# Tuning a nanobody against globin CTT-VI

The surface this nanobody covered was mostly helical, with hydrophobic and aromatic side chains set among charged ones and the target's N-terminal loop along one edge. The target was globin CTT-VI from the midge Chironomus thummi thummi.

Target sequence: AVLTTEQADLVKKTWSTVKFNEVDILYAVFKAYPDIMAKFPQFAGKDLDSIKDSAAFATHATRIVSFLSEVISLAGSDANIPAIQNLAKELATSHKPRGVSKDQFTEFRTALFTYLKAHINFDGPTETAWTLALDTTYAMLFSAMDS

Starting nanobody: EVQLVESGGGVVQPGGSLRLSCAASGFTFDDAFLYWYRQAAGIERELIASIIGSSSTYYVDSVKGRFTISRDNSENTMYLQMNSLRAEDTGLYYCAKLDLYSLPNPKNSGSALFVWGQGTLVTVSS

In silico complex, binder last:
Amino acid sequence: AVLTTEQADLVKKTWSTVKFNEVDILYAVFKAYPDIMAKFPQFAGKDLDSIKDSAAFATHATRIVSFLSEVISLAGSDANIPAIQNLAKELATSHKPRGVSKDQFTEFRTALFTYLKAHINFDGPTETAWTLALDTTYAMLFSAMDS
Amino acid sequence: EVQLVESGGGVVQPGGSLRLSCAASGFTFDDAFLYWYRQAAGIERELIASIIGSSSTYYVDSVKGRFTISRDNSENTMYLQMNSLRAEDTGLYYCAKLDLYSLPNPKNSGSALFVWGQGTLVTVSS
Repeated sequence: AVLTTEQADLVKKTWSTVKFNEVDILYAVFKAYPDIMAKFPQFAGKDLDSIKDSAAFATHATRIVSFLSEVISLAGSDANIPAIQNLAKELATSHKPRGVSKDQFTEFRTALFTYLKAHINFDGPTETAWTLALDTTYAMLFSAMDS
Repeated sequence: EVQLVESGGGVVQPGGSLRLSCAASGFTFDDAFLYWYRQAAGIERELIASIIGSSSTYYVDSVKGRFTISRDNSENTMYLQMNSLRAEDTGLYYCAKLDLYSLPNPKNSGSALFVWGQGTLVTVSS
């Protein structure tokens, strides 16, 4: 695996401290990258601060975090790689009708990473572990987008 | 066949600069997730920088602000610009590519998910 057992444990442990801040995570992504927000018909063209307390926003934030949590739970074992690949394929398929590009997925990754750096005790080993975890998932996502 | 060939290593004084190149072939370069690792004598290879997409970069703290990773998709080449070099930067520098085609294989965990170059030696000494 790209991640060692120690690296996977760091990702799981630190994720557990922030994963319940679903709305805050999605807010940070949309604040940093309005073009991502524009890809969601229910949010496009609206004022971010006016929608952040809505049920629709909370529902979508929860879906994103649940997806990330599922991928993270599988990290650290080569036996789980096919399951992660299947999750990445499902993500690619569900976003294809919206026309989401690889660059927009990369923007989301950057915003998520910035959020994590601001909200967890992000020492060098933890930052390296998260970088590799996201890269592994994103490589699988990009491969699925090309099929 | 996937190939990664590093060049640009050498001997340099502290405070000096070097530019490493990683020439790539055998895969779609524009889509690749690419990395620089280094290995000092007697220790494991350590990630130092990565690049995905056109400009999404990462650097470990020990090189942040001194090293710059970049890619030239028209030349199928990744670069590492190393400035303000220190004695602790001495080591064998490898470029690497994430390779999903070898998954899953329990015997080839970790390092089997990367294709590695042969390395280029950087020596920082006065």

All structures and binding outcomes here were computed, not measured. Numbering runs sequentially along each chain, without an antibody scheme. Each round changed the best nanobody so far, called the parent sequence.

## Round 1: F33→L

Changing F33 in CDR1 to leucine was predicted to be strongly deleterious. The phenylalanine had rested against target D135, Y138, A139 and F142, spanning two helical turns, whereas the variant could not be placed reliably. Leucine is also hydrophobic, but probably could not cover that patch as a broad, flat ring did.

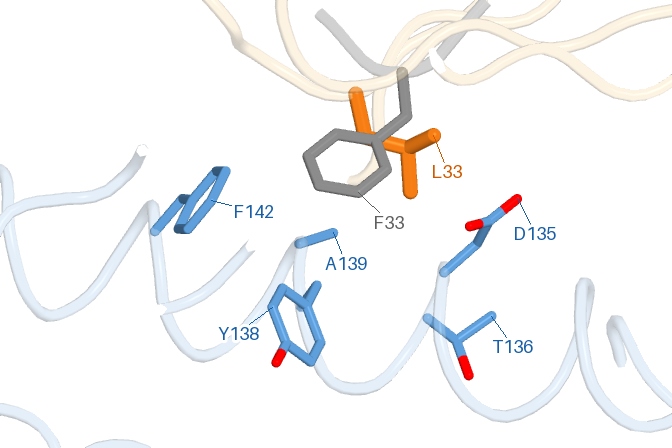
F33→L beside target D135, Y138, A139 and F142, with the old side chain gray, the new one orange and target residues blue. In every panel, a dashed line is a polar contact in that particular model; the text follows the consensus of the predictions, so the two can differ.

## Round 2: I52→L, P104→M, G110→R, L113→I

Combining I52→L in CDR2 with P104→M, G110→R and L113→I in CDR3 gave a design that underperformed in silico. Binder L52 kept the contact with target R109 and added T106 and F142, while binder M104 reached target Q85. The new arginine lay against target A1, V2 and T4, hydrogen bonding to the V2 backbone, and binder I113 retained target V2 but lost A1. These mostly added contacts did not explain the decline.

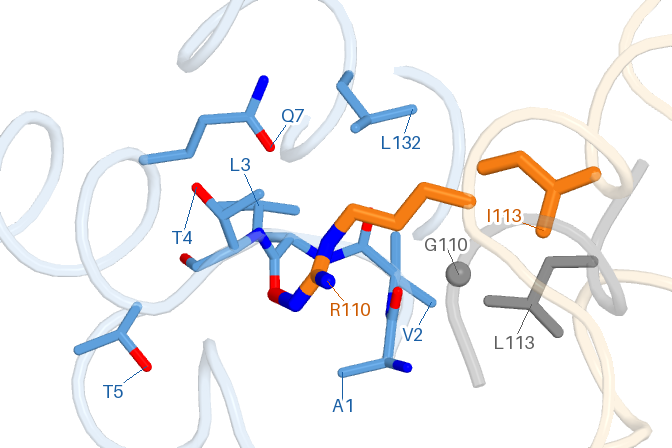
G110→R and L113→I near target A1, V2, T4 and L132.

## Round 3: Y35→L

With Y35→L in CDR1, the nanobody was expected to be a much weaker binder. The tyrosine had both pressed against target D135 and hydrogen bonded to it, and the leucine variant had no dependable binding mode. A hydroxyl suits a carboxylate partner, though this change removed the ring too, so either loss could have mattered.

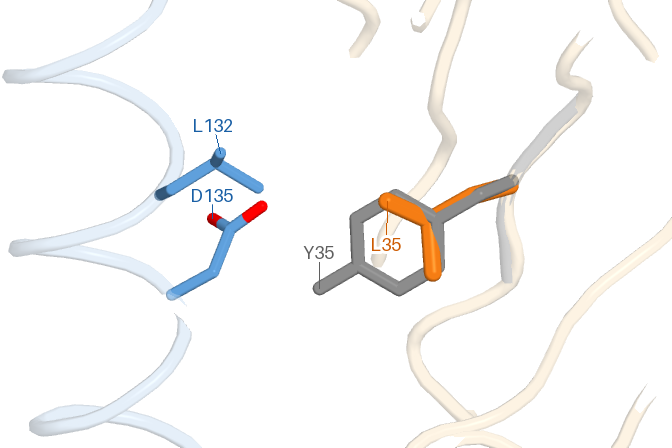
Y35→L laid onto the parent's pose, with target L132 and D135.

## Round 4: Y35→N, Y58→Q, L103→I, G110→R

The set Y35→N, Y58→Q, L103→I and G110→R underperformed badly in silico, leaving no trustworthy complex. It removed the tyrosine facing target D135 and another that had touched target E127 and T131 and hydrogen bonded to T128. Given round 3, losing binder Y35 was a plausible cause, but the changes were not separated.

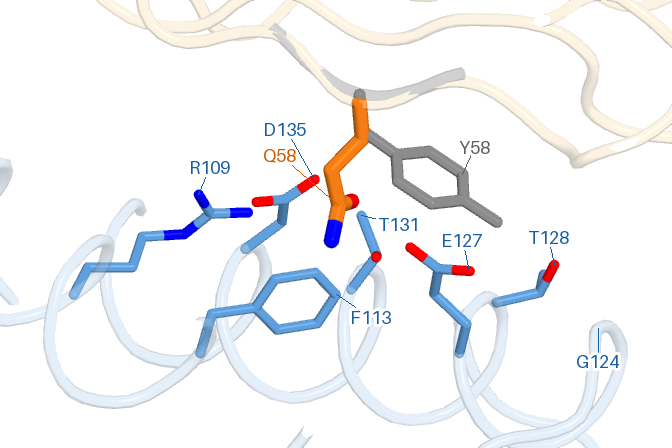
Y58→Q laid onto the parent's pose, near target E127, T128 and T131.

## Round 5: F114→Y

Adding a hydroxyl through F114→Y in CDR3 was predicted to be deleterious. The ring exchanged its contact with target V2 for one with L132. Neither of those side chains can hydrogen bond, so the extra polar group may have been poorly accommodated.

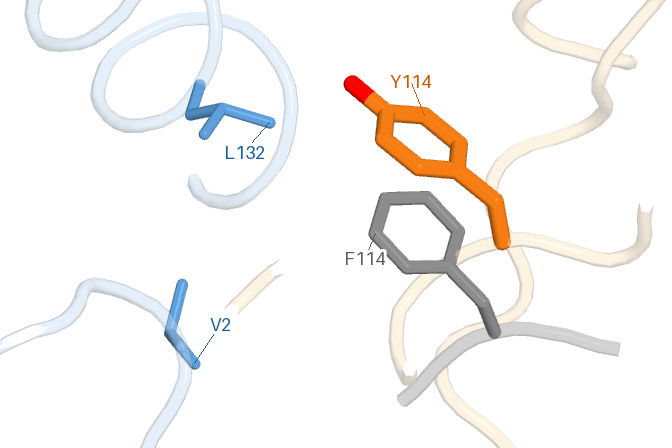
F114→Y with target V2 and L132.

## Round 6: F33→I

The F33→I variant was expected to be a far weaker binder. As with leucine, no convincing arrangement replaced the ring's packing against target D135, Y138, A139 and F142. Two aliphatic replacements faring alike suggested that this site needed aromatic size or shape as well as hydrophobicity.

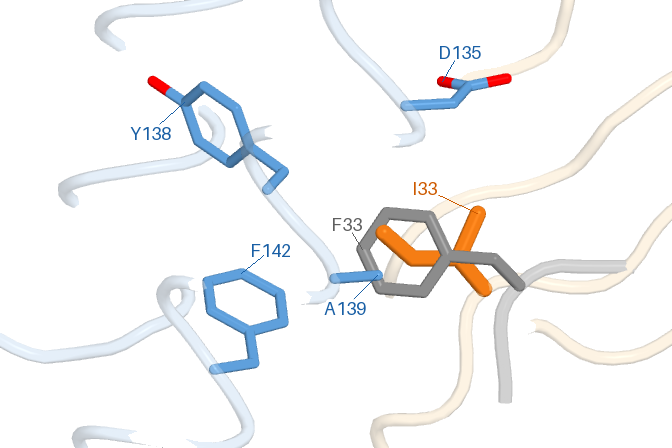
F33→I with target D135, Y138, A139 and F142.

## Round 7: L113→M

L113→M in CDR3 outperformed the starting design in silico and was carried into the parent sequence. The contacts offered little explanation: methionine only grazed target A1 and V2, where leucine had packed, and binder L103 lost its contact with target I81. An unbranched, flexible side chain may simply have fitted the loop more easily.

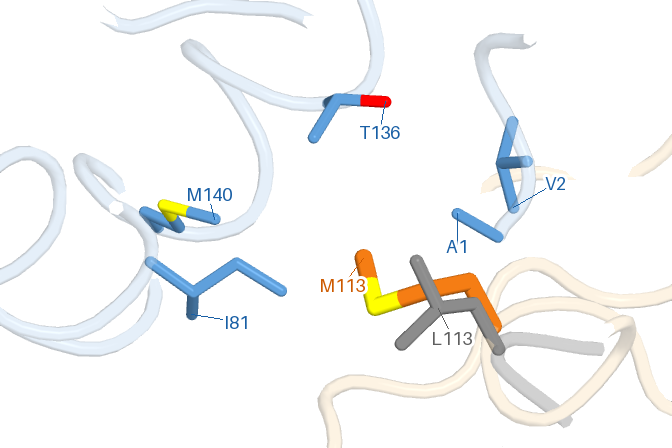
L113→M among target A1, V2, I81, T136 and M140.

## Round 8: I52→M, S56→D, Y58→L, M113→L

Together, I52→M, S56→D, Y58→L and M113→L were predicted to be deleterious. Binder D56 formed a salt bridge with target R109, and the methionine at 52 added target T106. Binder L58 still touched target E127 and T131 but lacked the tyrosine's hydrogen bond to E127. That loss, or the reversal of round 7, may have outweighed the new charge pair.

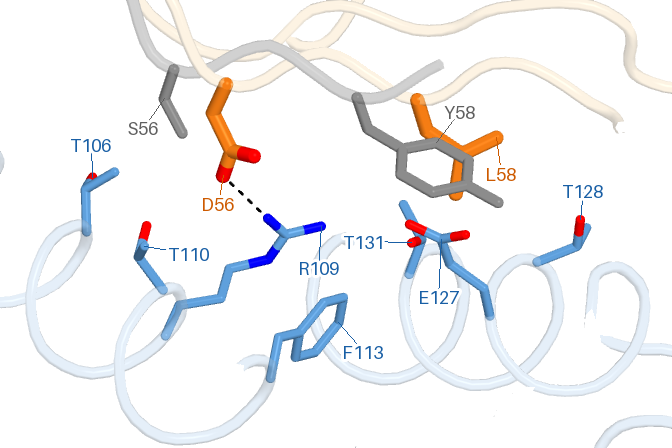
Y58→L and S56→D near target T106, R109, E127 and T131.

## Round 9: F114→I

A much weaker binder was expected from F114→I. In the parent sequence, the ring sat against target V2 and L132, while isoleucine held no consistent contact. Taken with round 5, this suggested a need for both the reach of a ring and a nonpolar tip.

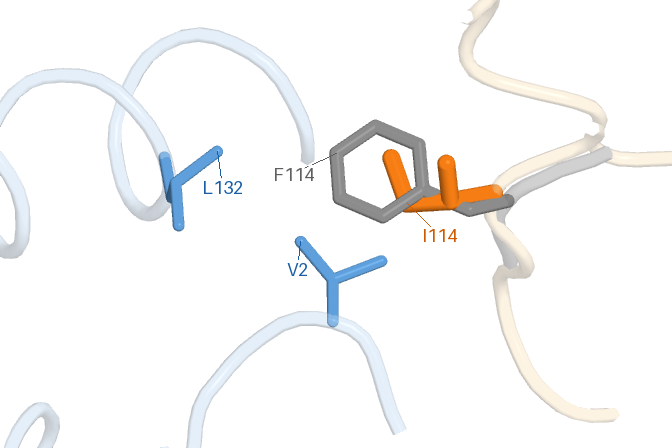
F114→I with target V2 and L132.

## Round 10: Y58→R

Y58→R in CDR2 was predicted to be beneficial, and it joined M113 in the parent sequence. The tyrosine had hydrogen bonded to target E127 and touched T131. Arginine instead formed a salt bridge with E127 and lay against target R109 and F113. Nearby, binder S54 and S56 gained hydrogen bonds to target D103 and R109, respectively.

Arginine offers a long stem for packing and a charged tip for a carboxylate. Those features apparently outweighed its closeness to the positive charges of target R109 and K117.

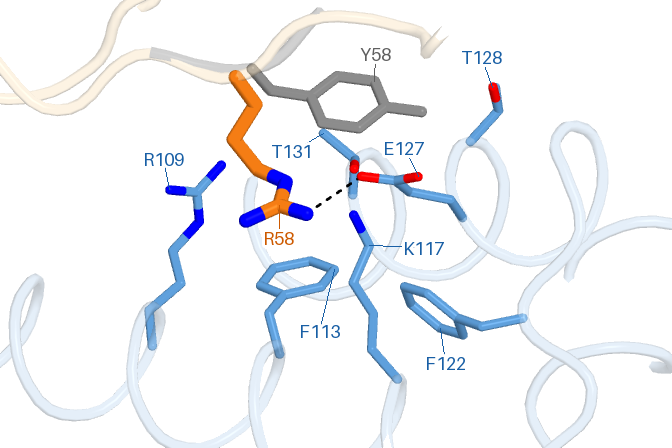
Y58→R among target R109, F113, K117 and E127.

## Round 11: I52→E

The design carrying I52→E underperformed by a wide margin in silico. Where isoleucine had packed against target R109, glutamate made a salt bridge with it and a hydrogen bond to T106. However, it also sat near negatively charged target D135, and the hydrogen bonds from binder S54 and S56 disappeared. Repulsion and the cost of stripping water from a carboxylate probably exceeded the gains.

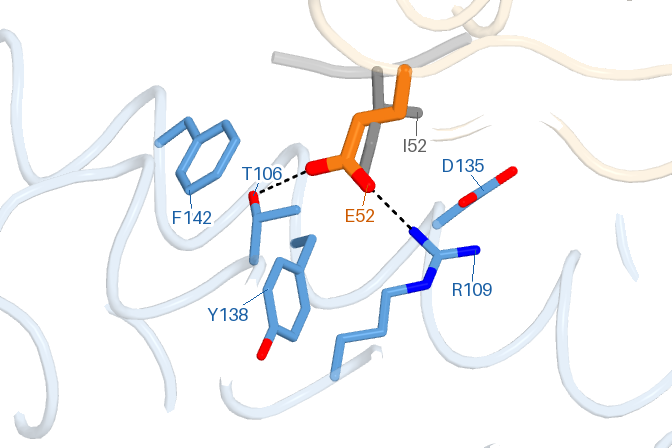
I52→E near target T106, R109 and D135.

## Round 12: G53→P, P104→L, N108→G, G110→P

G53→P, P104→L, N108→G and G110→P were together expected to give a stronger binder, and all four entered the parent sequence. Binder P53 settled against target F142, and binder L104 reached target Q85 and M140. At the target's N-terminus, the new glycine made a backbone-to-backbone hydrogen bond with A1, while the proline at 110 covered A1, L3 and T4.

These positions had previously made little or no contact. The added packing, perhaps helped by proline's rigidity, seemed to offset losses that included the salt bridge from binder D31 to target K102. No single change could be credited.

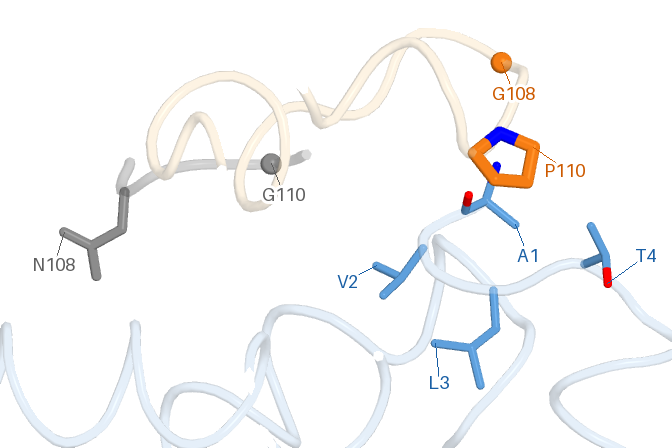
G110→P and N108→G beside target A1, V2, L3 and T4, with the old binder laid onto the new pose.

## Round 13: P110→G

The reversion P110→G was predicted to be neutral, so the parent sequence kept its proline. Glycine gave up the contacts with target A1, L3 and T4, and binder P106 lost target I81. Those contacts appeared dispensable, suggesting that the previous gain came mainly from among the other three changes.

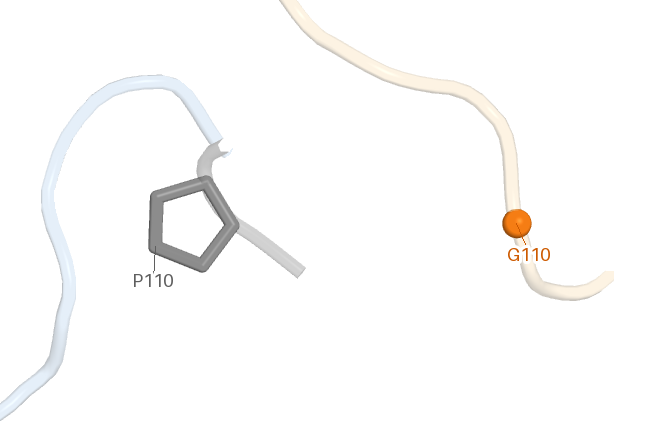
P110→G with the old binder laid onto the new pose and no target residue close enough to draw.

## Round 14: S50→L, Y59→E, L103→T, P106→L

Making S50→L, Y59→E, L103→T and P106→L at once was predicted to be highly deleterious. The nanobody shifted on the target, and although binder L50 met target T131, the other new residues found no lasting partners. Binder L103 had covered target V2, T136 and M140, and binder P106 had touched target D78 and I81. The unchanged binder L98 and L104 lost packing too. Disruption of this hydrophobic CDR3 surface was a likely cause, though no change was isolated.

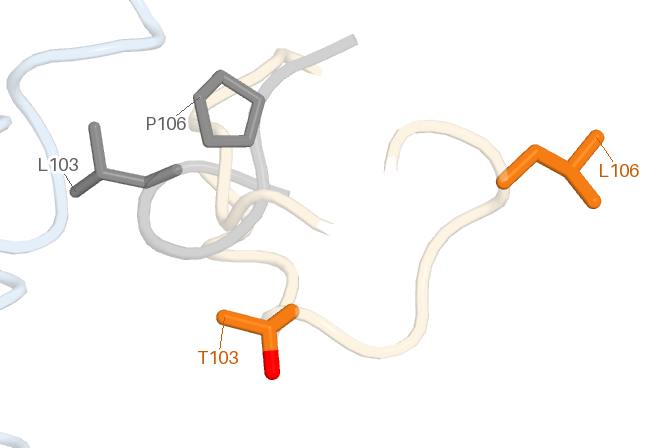
L103→T and P106→L with the old binder laid onto the new pose and no target residue near enough to show.

## Round 15: R58→Y

Restoring tyrosine with R58→Y underperformed the parent sequence in silico. The ring contacted target E127 and T131 and hydrogen bonded to T128, but the salt bridge to E127 and the packing against F113 were gone. Binder D61 also lost its salt bridge with target K117. This agreed with round 10, favoring arginine in a second sequence background.

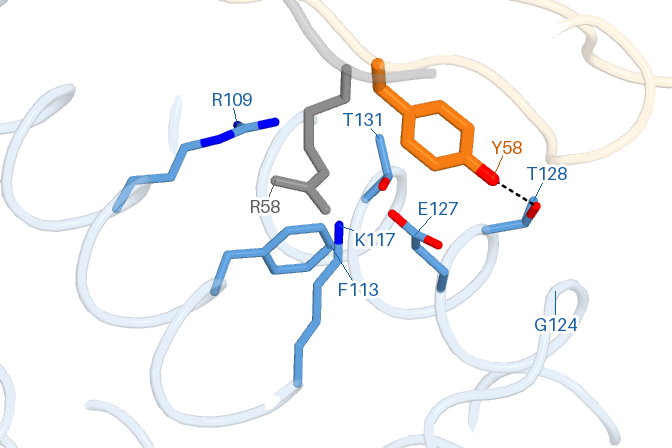
R58→Y among target F113, K117, E127, T128 and T131.

## The resulting design

The best design came from round 12 and was expected to be a much stronger binder than the start, with a confidently modelled interface. It carried G53→P, Y58→R, P104→L, N108→G, G110→P and L113→M.

Final nanobody: EVQLVESGGGVVQPGGSLRLSCAASGFTFDDAFLYWYRQAAGIERELIASIIPSSSTRYVDSVKGRFTISRDNSENTMYLQMNSLRAEDTGLYYCAKLDLYSLLNPKGSPSAMFVWGQGTLVTVSS

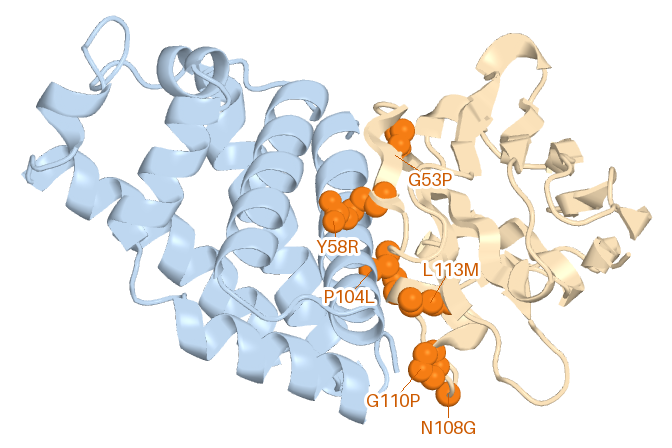
The whole final complex, with the target pale blue, the binder pale orange and side chains that differ from the start as orange spheres.

## What this target wants from a binder

The predictions favored three aromatic anchors on the binder: F33 across the target helix from D135 to F142, Y35 hydrogen bonded to target D135, and F114 against target L132. They preferred arginine at binder position 58, paired with target E127, and methionine over leucine at binder position 113.

Around these, the favored design used nonpolar packing: binder I52 and P53 against target R109 and F142, and CDR3 leucines 98, 100, 103 and 104 around target T136 and M140. Binder position 110 accepted either proline or glycine.

The predictions argued against aliphatic replacements for the anchors, a hydroxyl on the ring at 114, glutamate at 52 and, less certainly, a small polar residue at 103. Extra contacts or a new salt bridge did not reliably improve predicted binding, so each is best weighed against neighboring charges and the interactions it displaces.